# Fitting a minibinder to the strand and helix of an acyl-CoA thioesterase

The surface in question, on an acyl-CoA thioesterase from Halobacteriales, consists of a beta strand and the helix beside it. The strand offers backbone hydrogen bonds amid charged side chains, while the helix presents methionines and a histidine. A 63-residue minibinder covered both in the starting model. Every structure and binding outcome here was predicted by computer, and none was measured.

Target sequence: MPTLLDSKAESRRLVLPAQANAIRTAHGGNVLKWMEQTGSMSAMHFCSGEVITAGFDRSRFHNPIPEGDIALIDAYVYEVGTSSMTIRVRCFHENHKTGERSLTSDAKMVSVAVDEDGQSVDVPDLSVETEAGKRLQDEALNAEN

Starting binder: MDYEIAFKIVVWYDSETNEDVATLYDEKGNVIFQERFKPDEDELKVVRRILKRKKEYIKKLKQ

Predicted structure:
């Protein structure tokens, strides 16, 4: 029975000129893409299979990520249905010089496990056994409000 | 209580080579598997391969 911590996925993106807007910050469309990809990695890690995105609902960006700094994205599964997984996806600005991080976006993503024909398949039950896992789950549930 | 082993799947950009790198880490931060790919390649296809290898790796540990 996979745990919340078993589902963890991460992406680290150096914001390149081609990925930045006219004011030299990461383009919002790229950040959305990176967040969805990382959430999908988390879902695939949890269910050991193929997934499709059924929904993505994010908070607004709080701060832009400057060109040359890092977009650090993490994700984990914190709830499951029969074939669905609910994933928290966070994006942080990481200063490349100091390593200081600040949250820039927080999202709820829903993925569905599918077979080769695109039909939904059952997912494992979610286990949350450690205090760290319980804390992360509580944080994700609170963030939905 | 079941023992929890937390592997972490990470995709990161290597600016020295202009490549993306999909890496599976163990709980101690050791690299178990990694695969480099060009940024225009399908990232989730690469991750799928890594996770298939993880599945076989875990099976061998249980033998």
């Amino acid at each position: 029975m996979p745990t919340l911590l078993d589902s963890k996925a991460e992406s680290r993106r150096l914001v390149l000129p081609a990925q930045a807007n006219a004011i030299r910050t990461a383009h919002g469309g790229n950040v959305l893409k990176w967040m969805e990809q990382t959430g999908s990695m988390s879902a695939m890690h949890f269910c050991s299979g193929e997934v499709i995105t059924a929904g993505f609902d994010r908070s607004r960006f709080h701060n832009p990520i400057p060109e040359g700094d890092i977009a650090l994205i993490d994700a984990y599964v914190y709830e499951v249905g029969t074939s669905s997984m609910t994933i928290r996806v966070r994006c942080f600005h990481e200063n490349h010089k100091t390593g200081e991080r600040s949250l820039t976006s927080d999202a709820k993503m829903v993925s569905v496990a599918v077979d080769e024909d695109g039909q939904s398949v059952d997912v494992p039950d979610l286990s949350v056994e450690t205090e760290a896992g319980k804390r992360l789950q509580d944080e994700a549930l609170n963030a939905e409000n | 209580m079941d023992y929890e082993i937390a592997f972490k799947i990470v995709v990161w950009y290597d600016s020295e080579t202009n490549e993306d790198v999909a890496t599976l880490y163990d709980e101690k931060g050791n690299v178990i598997f990694q695969e480099r790919f060009k940024p225009d390649e399908d990232e989730l296809k690469v991750v799928r391969r890594i996770l298939k290898r993880k599945k076989e790796y875990i099976k061998k540990l249980k033998q």

The binder's first strand paired with target Glu10 and Arg12, and its helix lay across target Gln37, Ser40, Met41, Met44 and His45. Each trial made several mutations in the incumbent, the best binder so far, and was judged against it.

## Trial 1: Ala6 to Asp, Val47 to Ile, Lys54 to Arg

This variant ranked worse, and its placement on the target was uncertain. In the binder's helix, Val47 had touched target Met41 and Lys54 had hydrogen-bonded to target His45, and both grew larger. The new loop aspartate may also have been repelled by target Asp6, which the alanine had grazed.

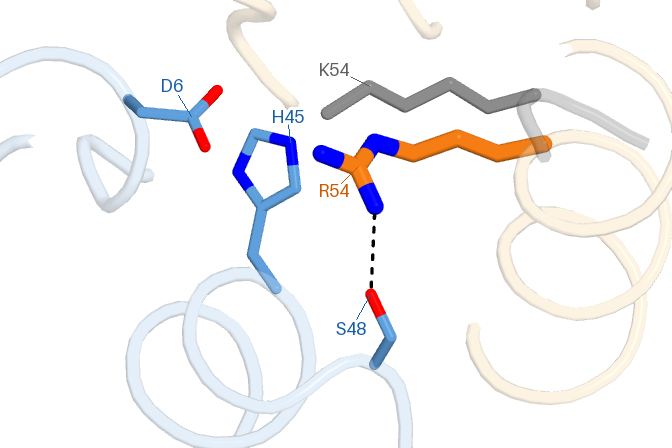
Lys54 to Arg near target Asp6, His45 and Ser48, with the old side chain gray, the new one orange and target residues blue. The close-ups each come from a single predicted structure, whose polar contacts are dashed; the text goes by what most predictions agree on, which may be fewer bonds.

## Trial 2: Ile5 to Phe, Leu44 to Gly, Leu51 to Tyr

The calculation disfavored this set and found no reliable arrangement. Binder Leu44 had covered target Ser40 and Met44, and Leu51 had covered target Met44 and His45. Glycine removes a side chain and tends to destabilize helices, while tyrosine needs more room. Ile5 had made no lasting contact.

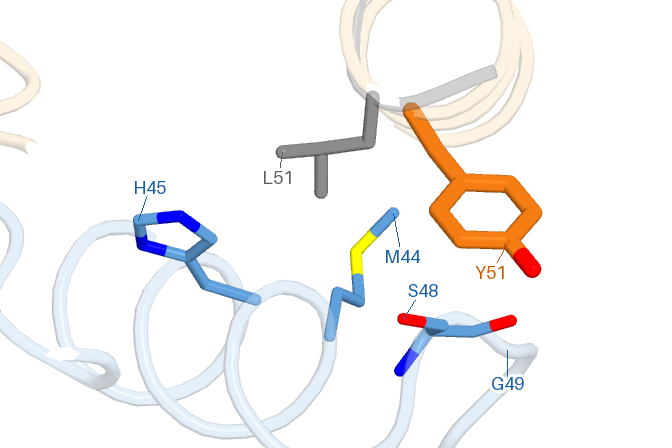
Leu51 to Tyr, overlaid on the earlier pose, with target Met44, His45, Ser48 and Gly49.

## Trial 3: Ile9 to Ser, Lys54 to Leu

Computed binding went down, and the binder's position was again unclear. Its Ile9 had reached from the strand to target Ala9, Met41 and His45, a largely nonpolar pocket that serine would probably fill poorly. Leucine could not make the lysine's side-chain hydrogen bond to target His45.

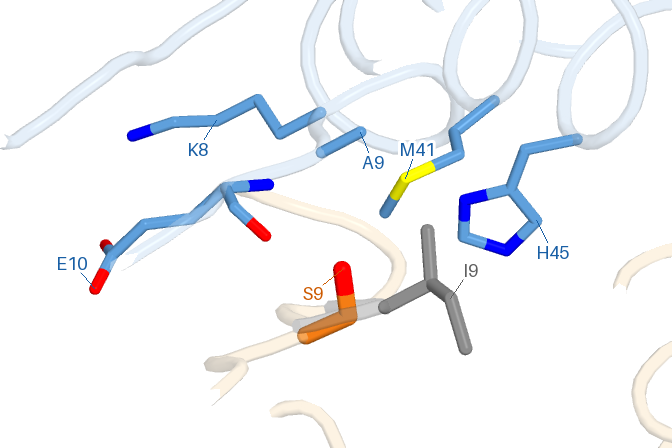
Ile9 to Ser, overlaid on the earlier pose, with target Ala9, Met41 and His45.

## Trial 4: Ile5 to Lys, Trp12 to Glu, Lys38 to Pro

These mutations ranked better and were carried forward. Binder Lys5 now brushed target Asp6, and strand residue Glu12, like the tryptophan before it, only grazed target Arg12. Both placed opposite charges near each other, which may have helped, though no salt bridge appeared. Loop position 38 stayed clear of the target, while binder Leu44 gained contact with target Met41.

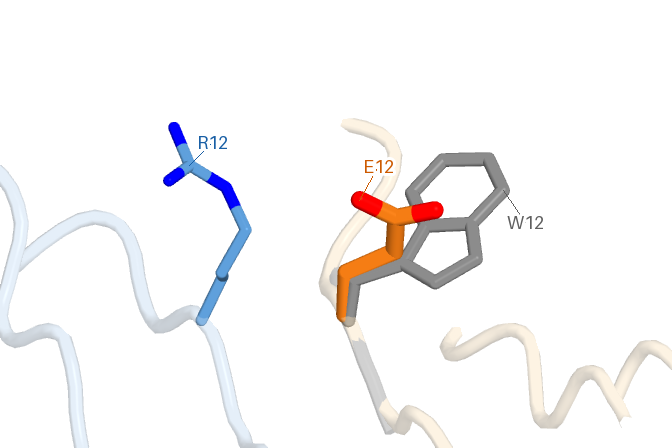
Trp12 to Glu beside target Arg12.

## Trial 5: Val10 to Ile, Glu12 to Asp, Tyr13 to Gln

The variant ranked worse. Binder Asp12 formed a salt bridge with target Arg12, and Ile10 met target Glu10 as valine had. Gln13 kept the strand pairing and added a hydrogen bond to the backbone of target Leu14, but lost the tyrosine's contact with target Leu14 and Leu16. The new polar bonds may not have repaid that lost nonpolar cover.

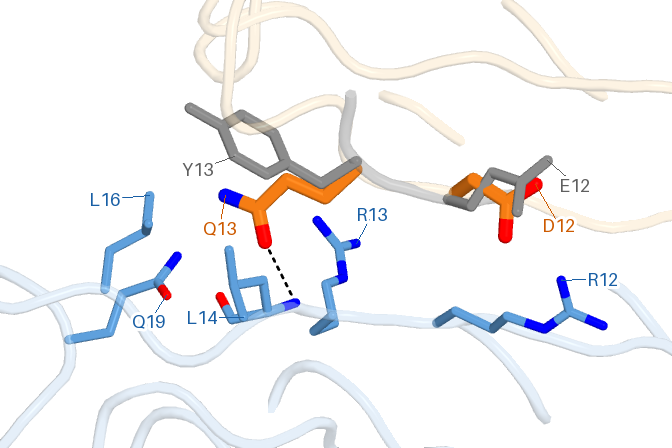
Tyr13 to Gln and Glu12 to Asp, with target Arg12, Leu14 and Leu16.

## Trial 6: Glu43 to Leu, Leu44 to Phe

Computed binding stayed about level, so the incumbent remained. Binder Leu43 traded the glutamate's salt bridge with target Arg13 for contact with target Met41, while still touching Gln37. Phe44 retained target Ser40 and Met44 but lost Met41. Binder Val47 shifted from target Met41 to Met44, and Ile9 lost target Ala9. Gains and losses apparently cancelled.

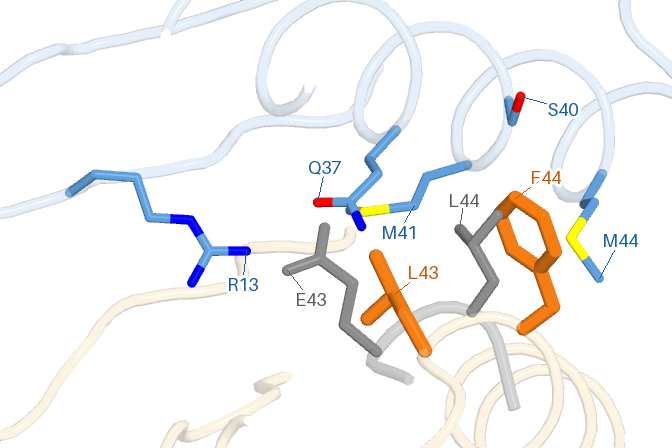
Leu44 to Phe and Glu43 to Leu, with target Arg13, Gln37, Ser40, Met41 and Met44.

## Trial 7: Lys8 to Val, Glu43 to Arg, Val47 to Tyr

This combination ranked far worse and gave no trustworthy complex. It removed the salt bridges from binder Lys8 to target Glu10 and from binder Glu43 to target Arg13. Arginine at 43 could have repelled Arg13, and tyrosine may have been too large for the valine's place against target Met41.

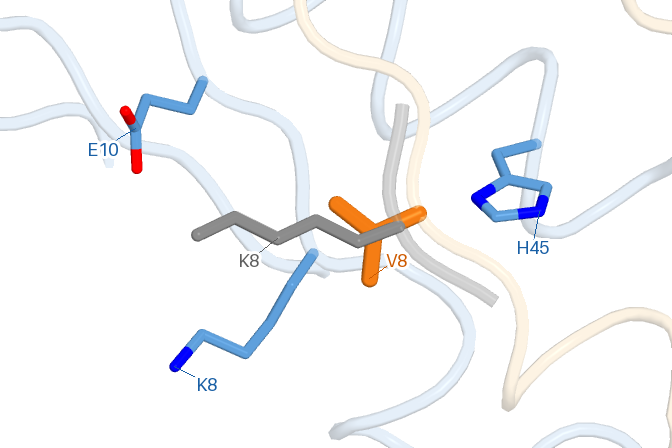
Lys8 to Val, overlaid on the earlier pose, with target Lys8, Glu10 and His45.

## Trial 8: Lys8 to Leu, Ile9 to Leu, Asp40 to Thr

The calculation favored this variant, which became the incumbent. Binder Leu8 gave up the salt bridge and lay against target Lys8 and Glu10, whose side-chain stems can offer nonpolar surface. Leu9 kept its backbone pairing and target Met41 but lost Ala9 and His45, and binder Leu44 lost target Met41. Loop position 40 made no lasting contact. The contacts only partly explained the gain.

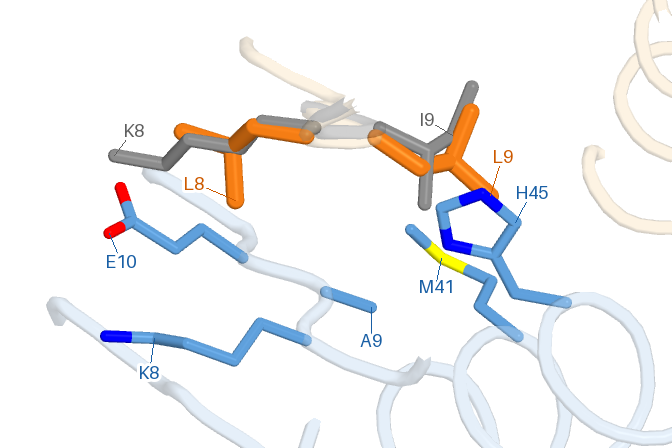
Ile9 to Leu and Lys8 to Leu, with target Lys8, Glu10, Met41 and His45.

## Trial 9: Glu12 to Phe, Glu43 to Asp, Arg48 to Lys

Computed binding fell sharply, leaving the docking uncertain. Phenylalanine removed the binder's negative charge beside target Arg12. The helix mutations preserved charge but shortened the side chains that had formed salt bridges, from binder Glu43 to target Arg13 and from binder Arg48 to target Glu50. Reach may have mattered as well as charge.

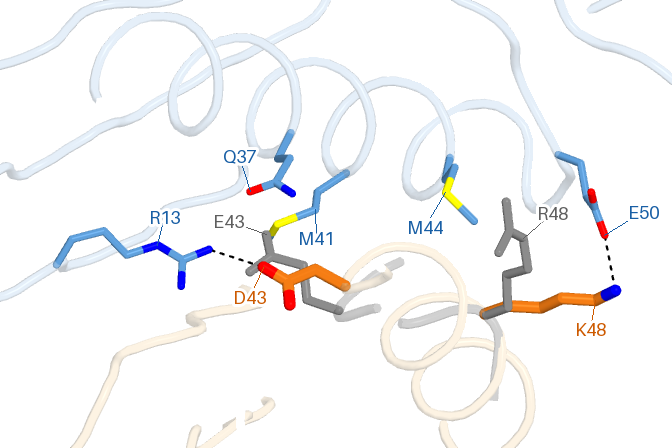
Arg48 to Lys and Glu43 to Asp, with target Arg13, Gln37 and Glu50.

## Trial 10: Val11 to Tyr, Leu44 to Asn

The pair was strongly disfavored, and no dependable pose emerged. Binder Val11 had sat at the center of the strand pairing, its side chain against target Met41, where a large ring might not fit. Asparagine replaced the leucine beside target Ser40 with a polar residue less suited to helices.

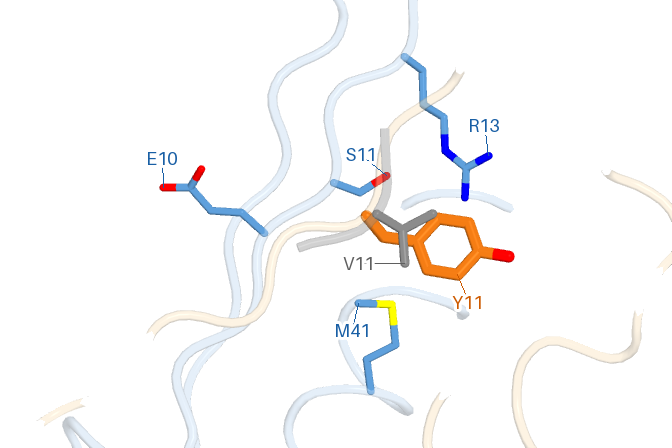
Val11 to Tyr, with target Glu10, Ser11, Arg13 and Met41.

## Trial 11: Tyr3 to Lys, Leu8 to Lys

This variant ranked worse. Restoring binder Lys8 recovered the salt bridge to target Glu10 but lost contact with target Lys8, while loop position 3 had no lasting contact in either form. Together with trial 8, this suggested that leucine suited position 8 better, although neither trial isolated it.

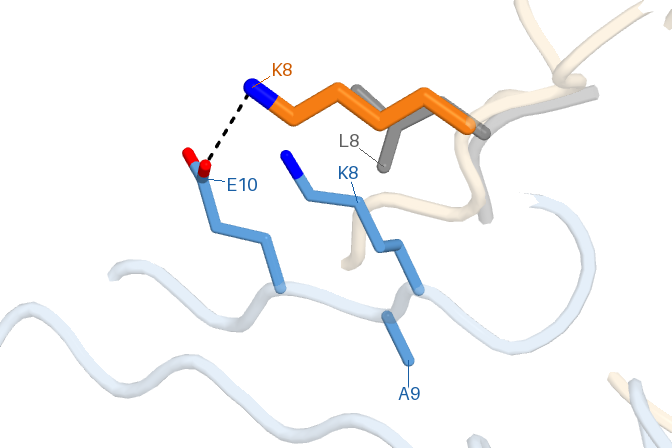
Leu8 to Lys, with target Lys8, Ala9 and Glu10.

## Trial 12: Leu8 to His, Val11 to Asp, Glu43 to Gln

Computed binding went down. Binder Asp11 gained a side-chain hydrogen bond to target Ser11 and a salt bridge to Arg13, which Gln43 no longer made. Yet it also put a charge against target Met41, probably at a cost in shedding water. Binder His8 merely skimmed target Lys8 and His45, and Glu12 lost target Arg12. A new bond from binder Lys55 to the backbone of target Ser48 did not rescue the variant.

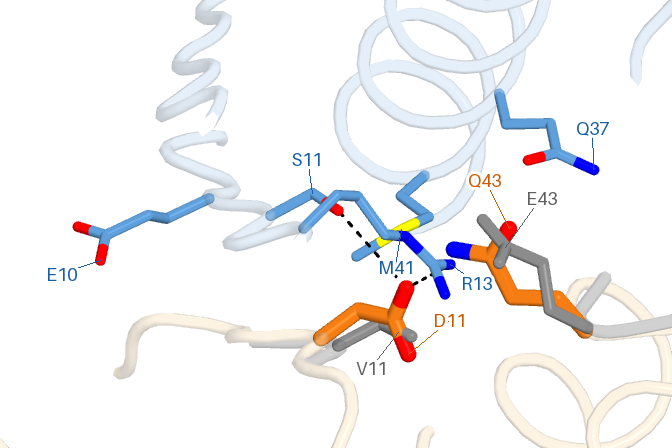
Val11 to Asp and Glu43 to Gln, with target Ser11, Arg13, Gln37 and Met41.

## Trial 13: Glu43 to Leu, Leu44 to Phe

On the current incumbent, the pair from trial 6 ranked better and was kept. Binder Phe44 spanned target Gln37, Ser40 and Met44, where leucine had by now touched only Ser40. Leu43 retained target Gln37 without the salt bridge, and binder Val47 lost target Met41. The ring may have had more to add once the mutations of trial 8 were present.

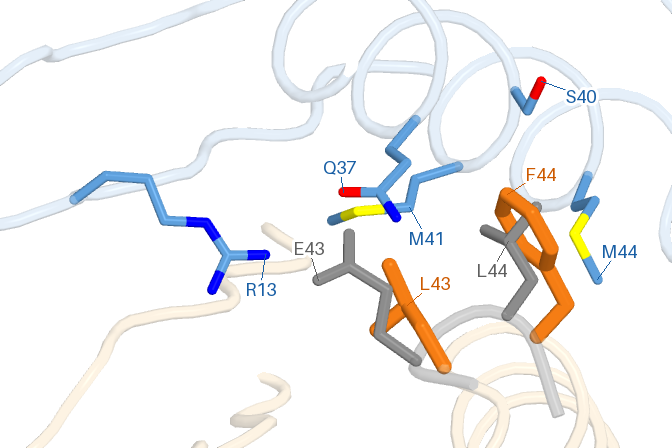
Leu44 to Phe and Glu43 to Leu, with target Arg13, Gln37, Ser40 and Met44.

## Trial 14: Leu43 to Tyr, Phe44 to Asp

The result ranked far worse, with the binder's placement in doubt. Aspartate replaced the ring covering target Gln37, Ser40 and Met44 with a small charged group, while tyrosine added bulk beside target Gln37. Like glycine and asparagine earlier, aspartate probably offered too little nonpolar surface at binder position 44.

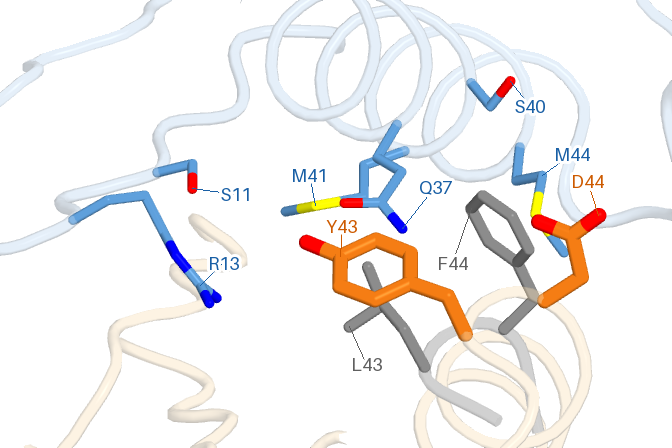
Phe44 to Asp and Leu43 to Tyr, with target Gln37, Ser40, Met41 and Met44.

## Trial 15: Ser15 to Pro, Ala22 to Leu

Computed binding went up, and both mutations joined the incumbent. Binder Pro15 rested against target Leu14, which serine had only brushed, and may have stiffened its loop. Leu22, on the second strand, just reached target Met41. Binder residues Leu8, Leu9 and Val11 also gained contact with target Ala9, His45 and Ser11, respectively, suggesting a snugger fit.

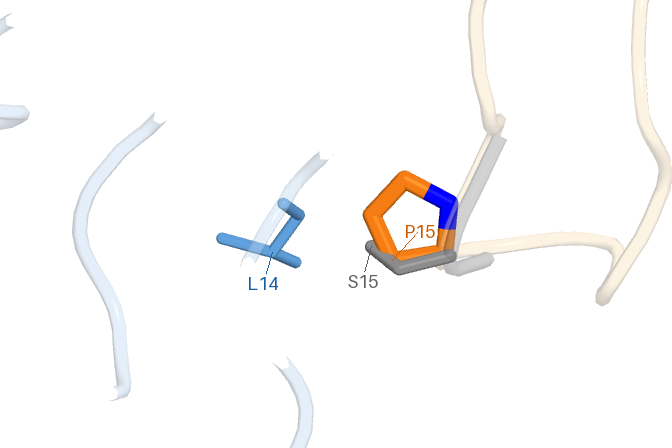
Ser15 to Pro beside target Leu14.

## Trial 16: Ala6 to Pro, Phe7 to Leu, Lys62 to Asn

This set was favored and carried forward. Binder Pro6 kept the alanine's contact with target Leu5, and the backbone of Leu7 hydrogen-bonded to target His45, where phenylalanine had made only glancing contacts. Binder Glu4 gained a hydrogen bond to target Thr3, and Leu9 paired with the backbone of target Lys8, though binder Leu8 lost target Ala9. A better-seated loop may have extended the strand pairing. Position 62 remained off the interface.

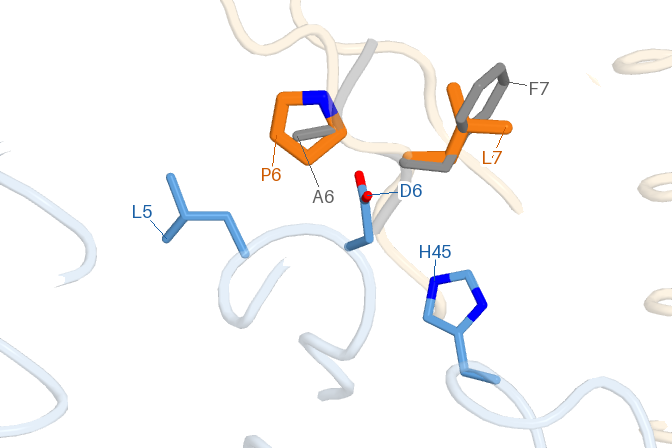
Phe7 to Leu and Ala6 to Pro, with target Leu5, Asp6 and His45.

## Trial 17: Glu4 to Asp, Leu8 to Phe, Leu51 to Phe

The calculation strongly disfavored this variant. Binder Asp4, perhaps too short, lost the glutamate's hydrogen bonds to target Thr3 and Thr130 and its contact with Leu5. Phe8 kept target Lys8 but lost Glu10. Phe51 still touched target Met44 and His45, yet binder Leu9 lost both target His45 and its pairing with target Lys8. This end of the interface appeared to loosen.

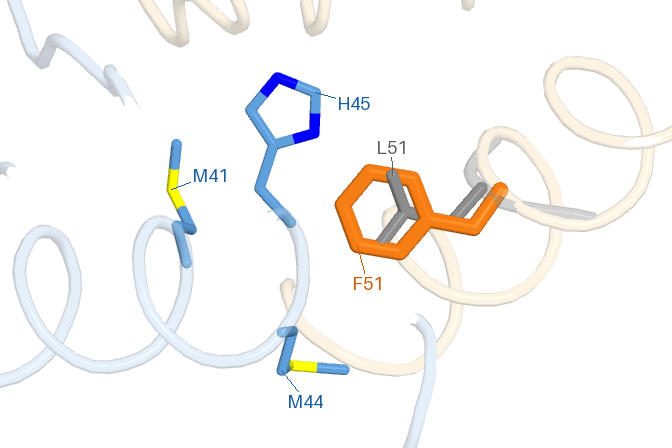
Leu51 to Phe, with target Met41, Met44 and His45.

## Trial 18: Val11 to Phe, Leu22 to Ile, Phe44 to Tyr

These mutations ranked worse. Each new side chain met the same target residues as its predecessor: Ser11, Arg13 and Met41 for binder Phe11, a light touch on Met41 for Ile22, and Gln37, Ser40 and Met44 for Tyr44. Farther away, binder Glu4 lost its hydrogen bonds and target Leu5. Added bulk may have shifted the binder, but the local contacts did not explain the decline.

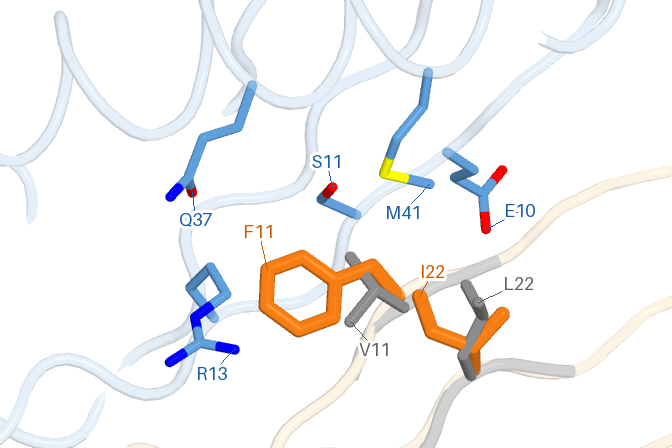
Val11 to Phe and Leu22 to Ile, with target Ser11, Arg13 and Met41.

## What this target wants

The best design came from trial 16 and included the mutations of trials 4, 8, 13 and 15. It ranked far better than the start, with a confidently predicted interface.

Final binder: MDYEKPLLLVVEYDPETNEDVLTLYDEKGNVIFQERFPPTEDLFKVVRRILKRKKEYIKKLNQ

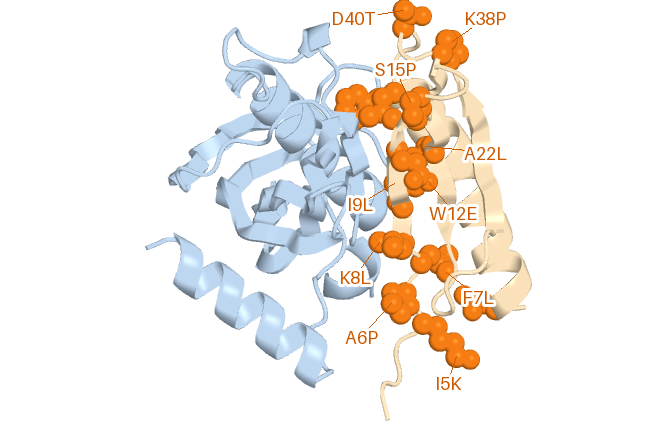
The final complex, with the target pale blue, the binder pale orange and side chains changed from the start as orange spheres.

Because mutations came in groups, individual preferences remained inferences. The predictions favored a binder strand pairing with target Lys8, Glu10 and Arg12 through Leu9, Val11 and Tyr13. They favored leucine at binder position 8, moderate nonpolar side chains at 9 and 11 toward target Met41, and Tyr13 and Pro15 covering target Leu16 and Leu14. Against the target helix, they favored binder Leu43, Phe44, Val47 and Leu51.

Around this core, the best model kept polar links from binder Glu4 to target Thr3 and Thr130, Asp20 to target Arg13, Arg48 to target Glu50, and Lys54 to target His45.

The predictions disfavored variants with glycine or small polar residues at binder position 44, serine at 9, aspartate at 11, aromatic rings at 11, 47 or 51, or shorter side chains at 4 and 48. An added salt bridge did not ensure better computed binding when nonpolar contact was given up alongside it.